Nanobody mutants against a bacterial polymer-forming cytoskeletal protein

A glutamate on a strand of this bacterial polymer-forming cytoskeletal protein marks the site: the backbone of the starting nanobody's CDR2 hydrogen-bonds to it. All structures and outcomes here are computed, and none is measured in an experiment.

Target sequence: MSRIDSSSPRTAMITDQVEIKGTLAFDGSLEFNGIFEGEIISQGTLTIGSEAVIKAEIQAAKVIIRGKVQGNIIATESVEVCDKAELFGDVQTAKFIVAEAAVFRGRSDPIDGKSAAPEFAPVFRRLTPAPKSR

Starting nanobody (VHH): QVQLVESGGGLVRPGGSLRLSCAASGSTFSDYSFGWYRQAPGKQRELVARIFSLGGTYYADSVKGRFTISRDNAKNAVYLQMNSLKPEDTAVYYCNAKGFYRPGEDYWGQGTQVTVSS

In silico complex, binder last:
């Protein structure tokens, strides 16, 4: 094991001063705050920080997006697009949450390929610049 | 425009092996990620394995160590080698392709039956 001990409830963190191209694979939880292009593959949780800019195909259990993502996401458990986050691409997941001030453009499908899109997707009435909260 | 045709399914005893093939048509094969999904009677379809354009792979926990996904870009083919098969692996197996940077490009084959029974 050449990485952080995944037996603890810690999150590995990559800061906003890092740019990576290629395939990033990890166990456990990772918060990514830099610039990435390529593929991200995990059995665990990926958190994309508010400063992050991601251009990637993503496979994980859970994906939490606070920054900007272009690419497709397959998350076996959940995807959350938080306030002010942007996601351009398709999502396949069991649970899909899009915050009121988030931008999502793409399709969302359940992991089984037959169910309707998650009912938590916001209506497109908020595709203009997001209003200030409240 | 990707068309996917699966083959290689069949009846096999527990502990046996099968190799599934997915033939893909399209000039952009190398830009796609490919996955194998399965659906057993009365159950939801589940992801089994996925291979990405740069060669990264993902496996569901239930098949890790027994199944291997691979791709051959020269032959426009994706394979799933299934070893140490169990009755729980019985399902229709589907090939899926998704285009990188191409939202809405999501293609499915028609499936191939795998039955593991004594």
């Amino acid at each position: 094991m050449s990485r952080i001990d995944s037996s603890s409830p810690r999150t590995a963190m990559i800061t906003d001063q890092v740019e990576i191209k290629g395939t990033l694979a990890f166990d456990g939880s990772l918060e990514f705050n830099g610039i990435f292009e390529g593929e991200i593959i995990s059995q665990g949780t990926l958190t994309i920080g508010s400063e992050a800019v991601i251009k990637a195909e993503i496979q994980a259990a859970k994906v939490i997006i606070r920054g900007k993502v272009q690419g497709n996401i397959i998350a076996t458990e959940s995807v959350e697009v938080c306030d002010k986050a942007e996601l351009f691409g398709d999502v396949q997941t069991a649970k899909f949450i899009v915050a009121e001030a988030a931008v999502f453009r793409g399709r969302s499908d359940p992991i089984d390929g037959k169910s309707a899109a998650p009912e938590f997707a916001p209506v497109f009435r908020r595709l203009t610049p997001a209003p200030k909260s409240r | 425009q990707v068309q996917l045709v699966e083959s290689g399914g069949g009846l096999v005893r527990p502990g046996g092996s099968l190799r599934l093939s997915c033939a893909a048509s399209g000039s952009t094969f190398s830009d796609y990620s490919f996955g194998w999904y399965r659906q057993a009677p009365g159950k939801q379809r589940e992801l089994v394995a996925r291979i990405f354009s740069l060669g990264g792979t993902y496996y569901a926990d239930s098949v890790k160590g027994r199944f291997t996904i691979s791709r051959d870009n020269a032959k426009n083919a994706v394979y799933l080698q299934m070893n140490s098969l169990k009755p729980e692996d019985t399902a229709v197996y589907y090939c899926n392709a998704k285009g990188f940077y191409r939202p809405g490009e999501d293609y499915w084959g028609q499936g191939t039956q795998v039955t593991v029974s004594s």

Numbering is sequential along each chain, not an antibody scheme. The glutamate is target Glu39. Beside it, binder Phe52 lies against target Ile41, Glu57 and Gln59, while CDR3 runs from target Lys55 past Asn72 to Asp90 and Arg107. All mutations are in the binder. Each mutant is built on and compared with the reference, the best design so far, initially the starting nanobody.

Mutant 1. Ser53Thr + Thr57Ile ranks higher and becomes the reference. In CDR2, Thr53 keeps the backbone hydrogen bond to target Glu39, and Ile57, like the threonine before it, only grazes target Ile41. Binder Lys98 trades its salt bridge with target Asp90 for packing on target Ile74. These contacts do not explain the gain, and neither mutation is tested alone.

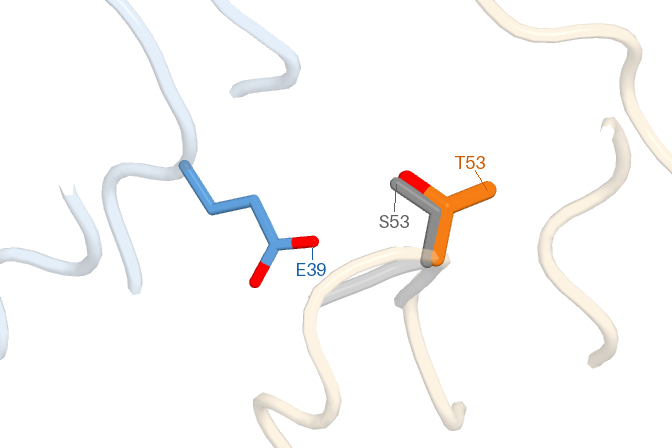
Ser53Thr beside target Glu39, with the old side chain gray, the new one orange and target residues blue. Dashes in these pictures mark polar contacts in a single prediction; the discussion ignores those that don't recur across predictions.

Mutant 2. Tyr58Ser + Gly99Asn + Gly104His ranks far lower, with no reliable pose. Serine removes the CDR2 ring that covers target Ile41, Gln43 and Gln59. The two CDR3 glycines make backbone hydrogen bonds to target Asn72 and Asp90 in the reference, and side chains may crowd these close approaches. Any of the three could be responsible.

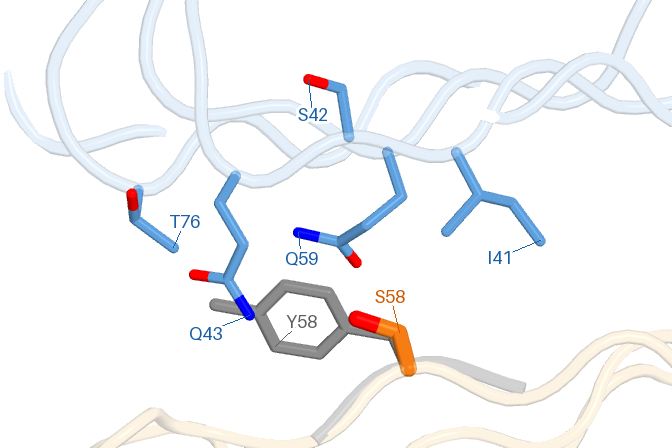
Tyr58Ser, laid onto the reference pose, near target Ile41, Gln43 and Gln59.

Mutant 3. Pro103Glu outperforms the reference in silico and is carried forward. The CDR3 proline brushes target Gly89 and Asp90; the glutamate lightly touches target Gln70, Phe88 and Arg105. The pose shifts: binder Leu47 gains packing on target Ile74 and Gln92, and binder Phe52 on target Ile58. Binder Tyr37 and Gln44 lose packing, and Thr53 loses its bond to target Glu39. A freer loop or the nearby positive charge may help, though no salt bridge appears.

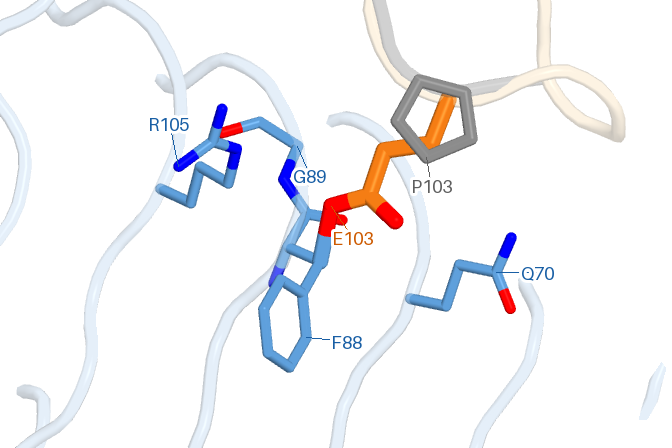
Pro103Glu near target Gln70, Phe88, Gly89 and Arg105, with the old binder laid onto the new pose.

Mutant 4. Phe52Trp + Tyr58Lys + Phe100Met underperforms badly in silico, and its placement is uncertain. Three aromatics change at once. In the reference, Phe52 spans target Glu39, Ile41, Glu57, Ile58, Gln59 and Ile74; Tyr58 covers target Gln59, Ile74 and Ile111; and Phe100 lies along target Lys55 to Glu57. Disturbed packing is a plausible cause, but the shares cannot be separated.

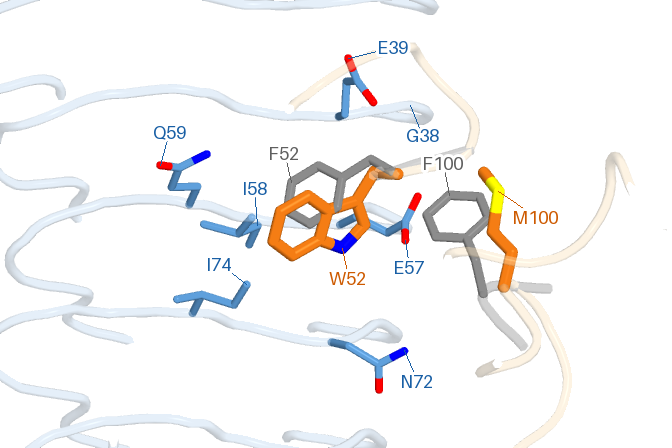
Phe52Trp and Phe100Met, laid onto the reference pose, near target Glu39, Glu57, Gln59 and Ile74.

Mutant 5. Thr53Phe + Gly56His + Gly99Pro ranks lower. Phe53 keeps a backbone bond to target Glu57 but lacks the hydroxyl for the side-chain one. His56 gives up target Glu39 to pack on target Ile41 and Gln59, hydrogen-bonding to the latter. Pro99, which has no amide hydrogen, loses target Asn72. The pose shifts and binder Ile57 releases target Gln59. New contacts, including some from the framework, apparently fail to compensate.

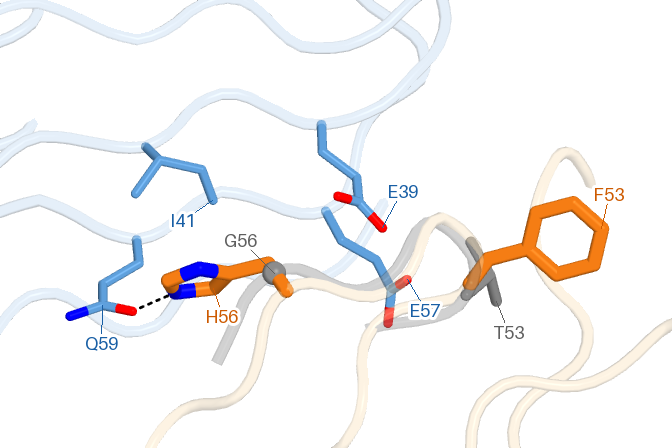
Gly56His and Thr53Phe with target Glu39, Ile41, Glu57 and Gln59.

Mutant 6. Asp106Glu ranks about level with the reference and is not kept. Both acids make the CDR3 salt bridge to target Arg107. The longer one no longer sits close to the like charge of target Asp90, but that brings no evident benefit.

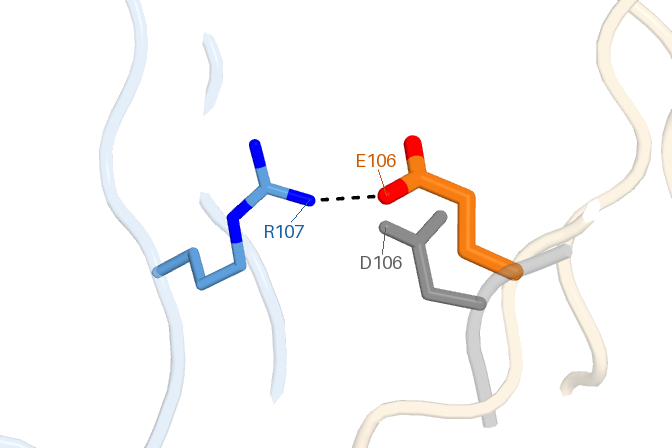
Asp106Glu beside target Arg107.

Mutant 7. With Phe52Trp + Asp106Glu, the design ranks far lower and has no dependable pose. Since Glu106 alone is neutral, the loss points to Trp52. In this setting, the larger ring may not fit where phenylalanine lies between target Glu39, Ile41 and Ile74.

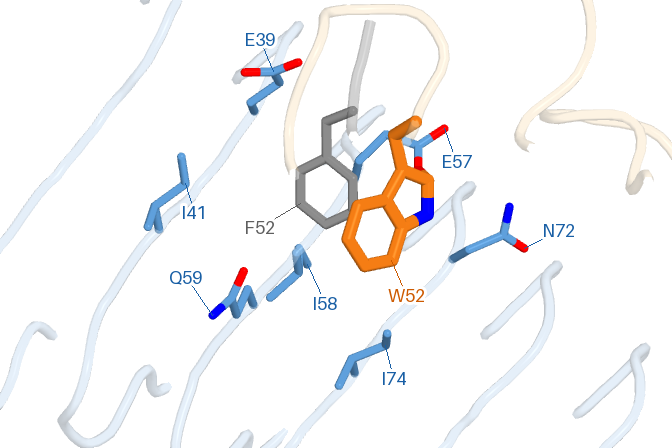
Phe52Trp among target Glu39, Ile41, Glu57, Gln59 and Ile74.

Mutant 8. Phe52Trp + Ile57Thr underperforms by a wide margin in silico, again without a trustworthy pose. Ile57 holds target Gln59 through its backbone, which threonine could also do in principle. The bulkier ring at 52 is the likelier cause, although the return to threonine may contribute.

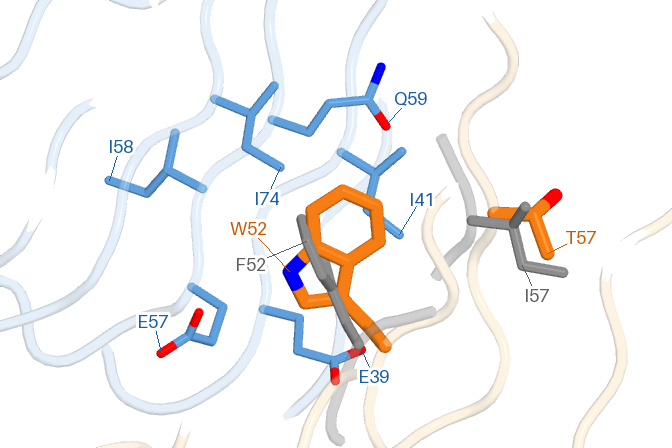
Phe52Trp and Ile57Thr near target Glu39, Ile41, Glu57 and Gln59.

Mutant 9. Ile57Val + Lys98Thr ranks below the reference. Val57 preserves the backbone bond to target Gln59. In CDR3, Lys98 has its salt bridge to target Asp90 back in the current pose, whereas short, neutral Thr98 only skims target Asn72 and Asp90. The missing charge pair is the likeliest explanation.

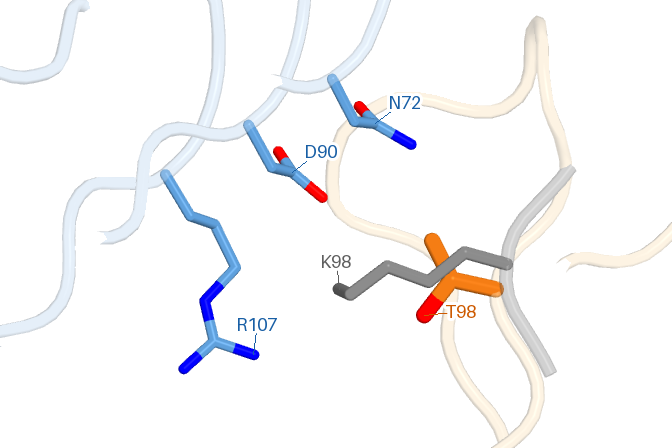
Lys98Thr near target Asn72, Asp90 and Arg107.

Mutant 10. Ser33Tyr + Phe52Ser + Leu54His ranks much lower, and no pose is convincing. The mutations replace the small CDR1 side chain that hydrogen-bonds to target Glu57, remove the broad packing of Phe52, and put a polar ring where Leu54 rests on target Gly38 and Glu39. Losing the central aromatic is probably costly, but it is not isolated.

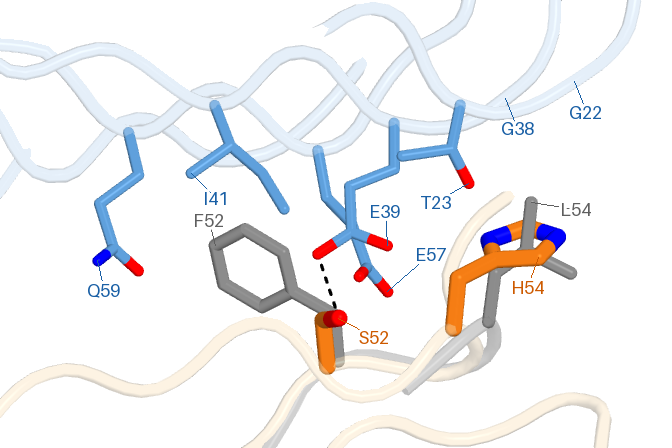
Phe52Ser and Leu54His near target Gly38, Glu39, Ile41 and Glu57.

Mutant 11. Phe52Trp + Gly55Ser falls far down the ranking, with no reliable placement. Gly55 sits in the CDR2 turn and hardly meets target Glu39, while Phe52 packs widely beside it. Either the larger ring or an altered turn could unseat the loop.

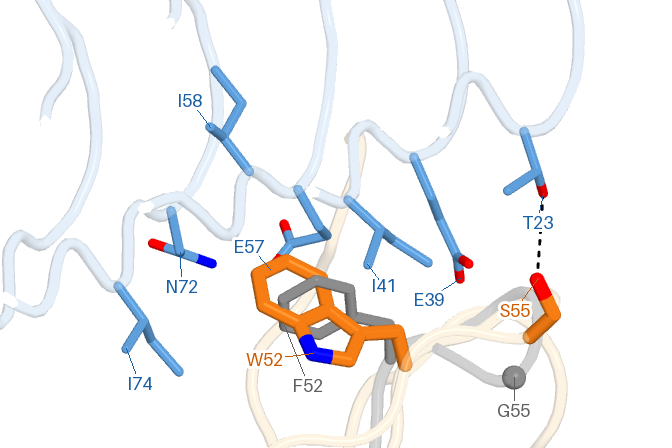
Phe52Trp and Gly55Ser near target Thr23, Glu39, Ile41 and Glu57.

Mutant 12. Gly55Ser alone also ranks far lower, so the previous loss need not come from tryptophan. Serine has the same faint contact with target Glu39, and binder Thr53 regains a backbone bond there. However, binder Phe52 leaves target Ile41, and binder Ile57 loses its bond to target Gln59. Glycine probably permits a turn geometry that positions its neighbors.

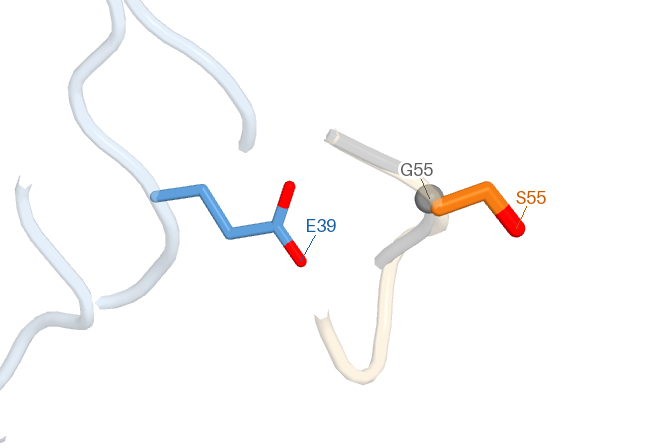
Gly55Ser beside target Glu39.

Mutant 13. Arg50Pro + Tyr101Leu strongly underperforms in silico. Local packing survives: Pro50 still meets target Ile74, and Leu101 keeps target Lys55 and adds target Gln70. Yet the pose shifts, breaking the bond from binder Ile57 to target Gln59 and the salt bridge from binder Lys98 to target Asp90. Proline may distort the strand entering CDR2, though the lost tyrosine could matter too.

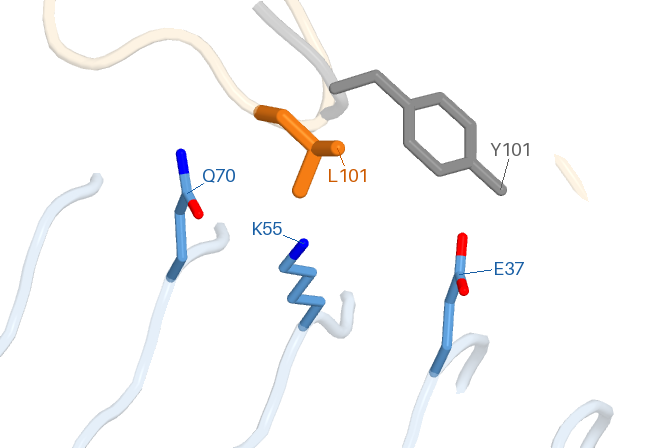
Tyr101Leu near target Glu37, Lys55 and Gln70.

Mutant 14. Thr53Ile + Leu54Tyr ranks far below the reference and yields no credible pose. Isoleucine cannot reproduce the threonine's side-chain hydrogen bond to target Glu57. Tyrosine may be too large for the spot where leucine rests against target Gly38 and Glu39.

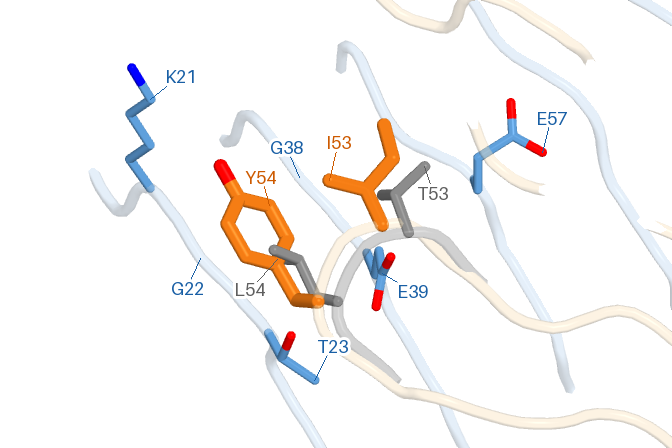
Leu54Tyr and Thr53Ile near target Gly22, Gly38, Glu39 and Glu57.

Mutant 15. Phe52Trp + Phe100Arg + Asp106Glu ranks higher and becomes the reference. In a shifted pose, Trp52 keeps target Glu39, Glu57 and Ile74, leaves target Ile41 and Ile58, reaches target Asn72 and hydrogen-bonds to target Gln59. Arg100 packs only on target Glu57, while binder Tyr101 takes over target Ala56 and bonds to the backbone of target Lys55. Glu106 retains target Arg107, though near the like charge of target Asp109, and binder Ser33 loses its bond to target Glu57. Only Phe100Arg separates this design from mutant 7, so it rescues that combination. A flexible, positive side chain may make room for tryptophan and suit the acidic surface, but no salt bridge is seen from it.

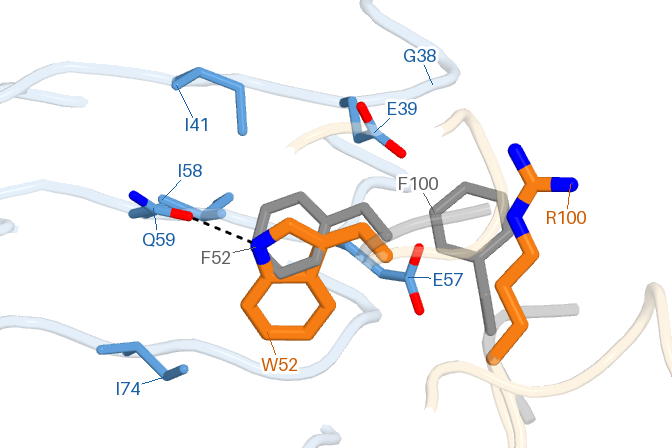
Phe52Trp and Phe100Arg near target Glu39, Glu57, Gln59 and Ile74.

Mutant 16. Leu54Met + Gly104Ala underperforms heavily in silico, leaving the pose unresolved. In the reference, Leu54 packs on target Gly38 and Glu39, and the Gly104 backbone bonds to target Asp90 and Arg107. Even a methyl group could disturb that close approach, although the methionine may share the blame.

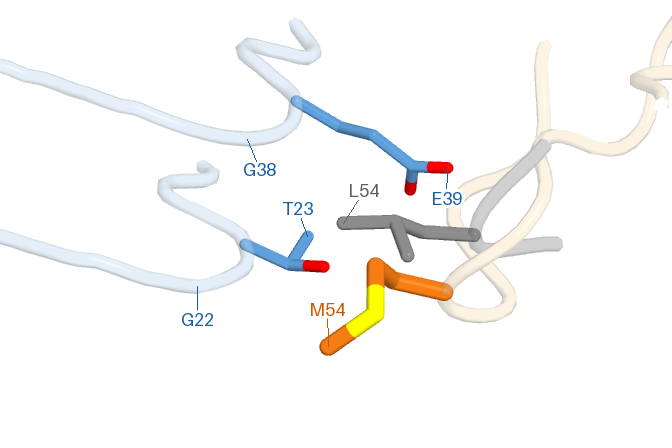
Leu54Met near target Gly22, Thr23, Gly38 and Glu39.

Mutant 15 is the best design overall. It carries Ser53Thr + Thr57Ile + Pro103Glu + Phe52Trp + Phe100Arg + Asp106Glu, ranks far above the start and has a confidently predicted interface.

Final nanobody: QVQLVESGGGLVRPGGSLRLSCAASGSTFSDYSFGWYRQAPGKQRELVARIWTLGGIYYADSVKGRFTISRDNAKNAVYLQMNSLKPEDTAVYYCNAKGRYREGEEYWGQGTQVTVSS

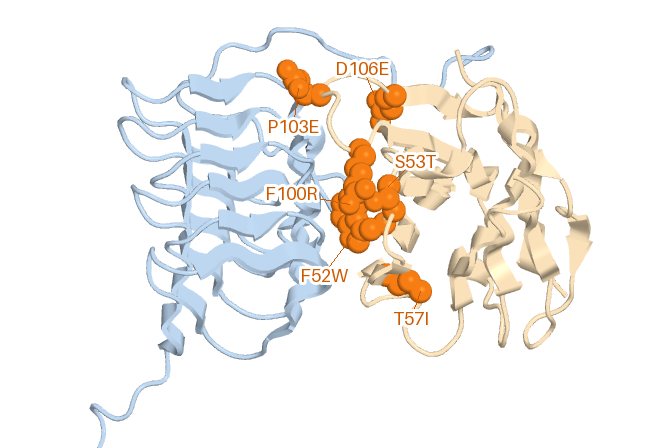
The final complex, with the target pale blue, the binder pale orange and side chains that differ from the start as orange spheres.

The predictions favor a CDR2 whose backbone meets target Glu39, Glu57 and Gln59, with threonine at binder 53, leucine at 54 and glycines at 55 and 56. They favor aromatics at binder 52 and 58 over target Gln59 and Ile74, with tryptophan at 52 succeeding only alongside Arg100. In CDR3, the favored pattern is Lys98 facing target Asp90, either acid at 106 facing target Arg107, Tyr101 along target Lys55, Glu103 near target Arg105, and glycines at 99 and 104 that bring the backbone close.

The predictions disfavor even serine at binder 55. On weaker evidence from combined mutations, they also argue against replacing the other loop glycines, placing proline at 50, removing the charge at 98, or putting hydrophobic side chains at 53 and rings at 54. Binder positions 52 and 100 are best varied together, since the outcome at one depends on the other.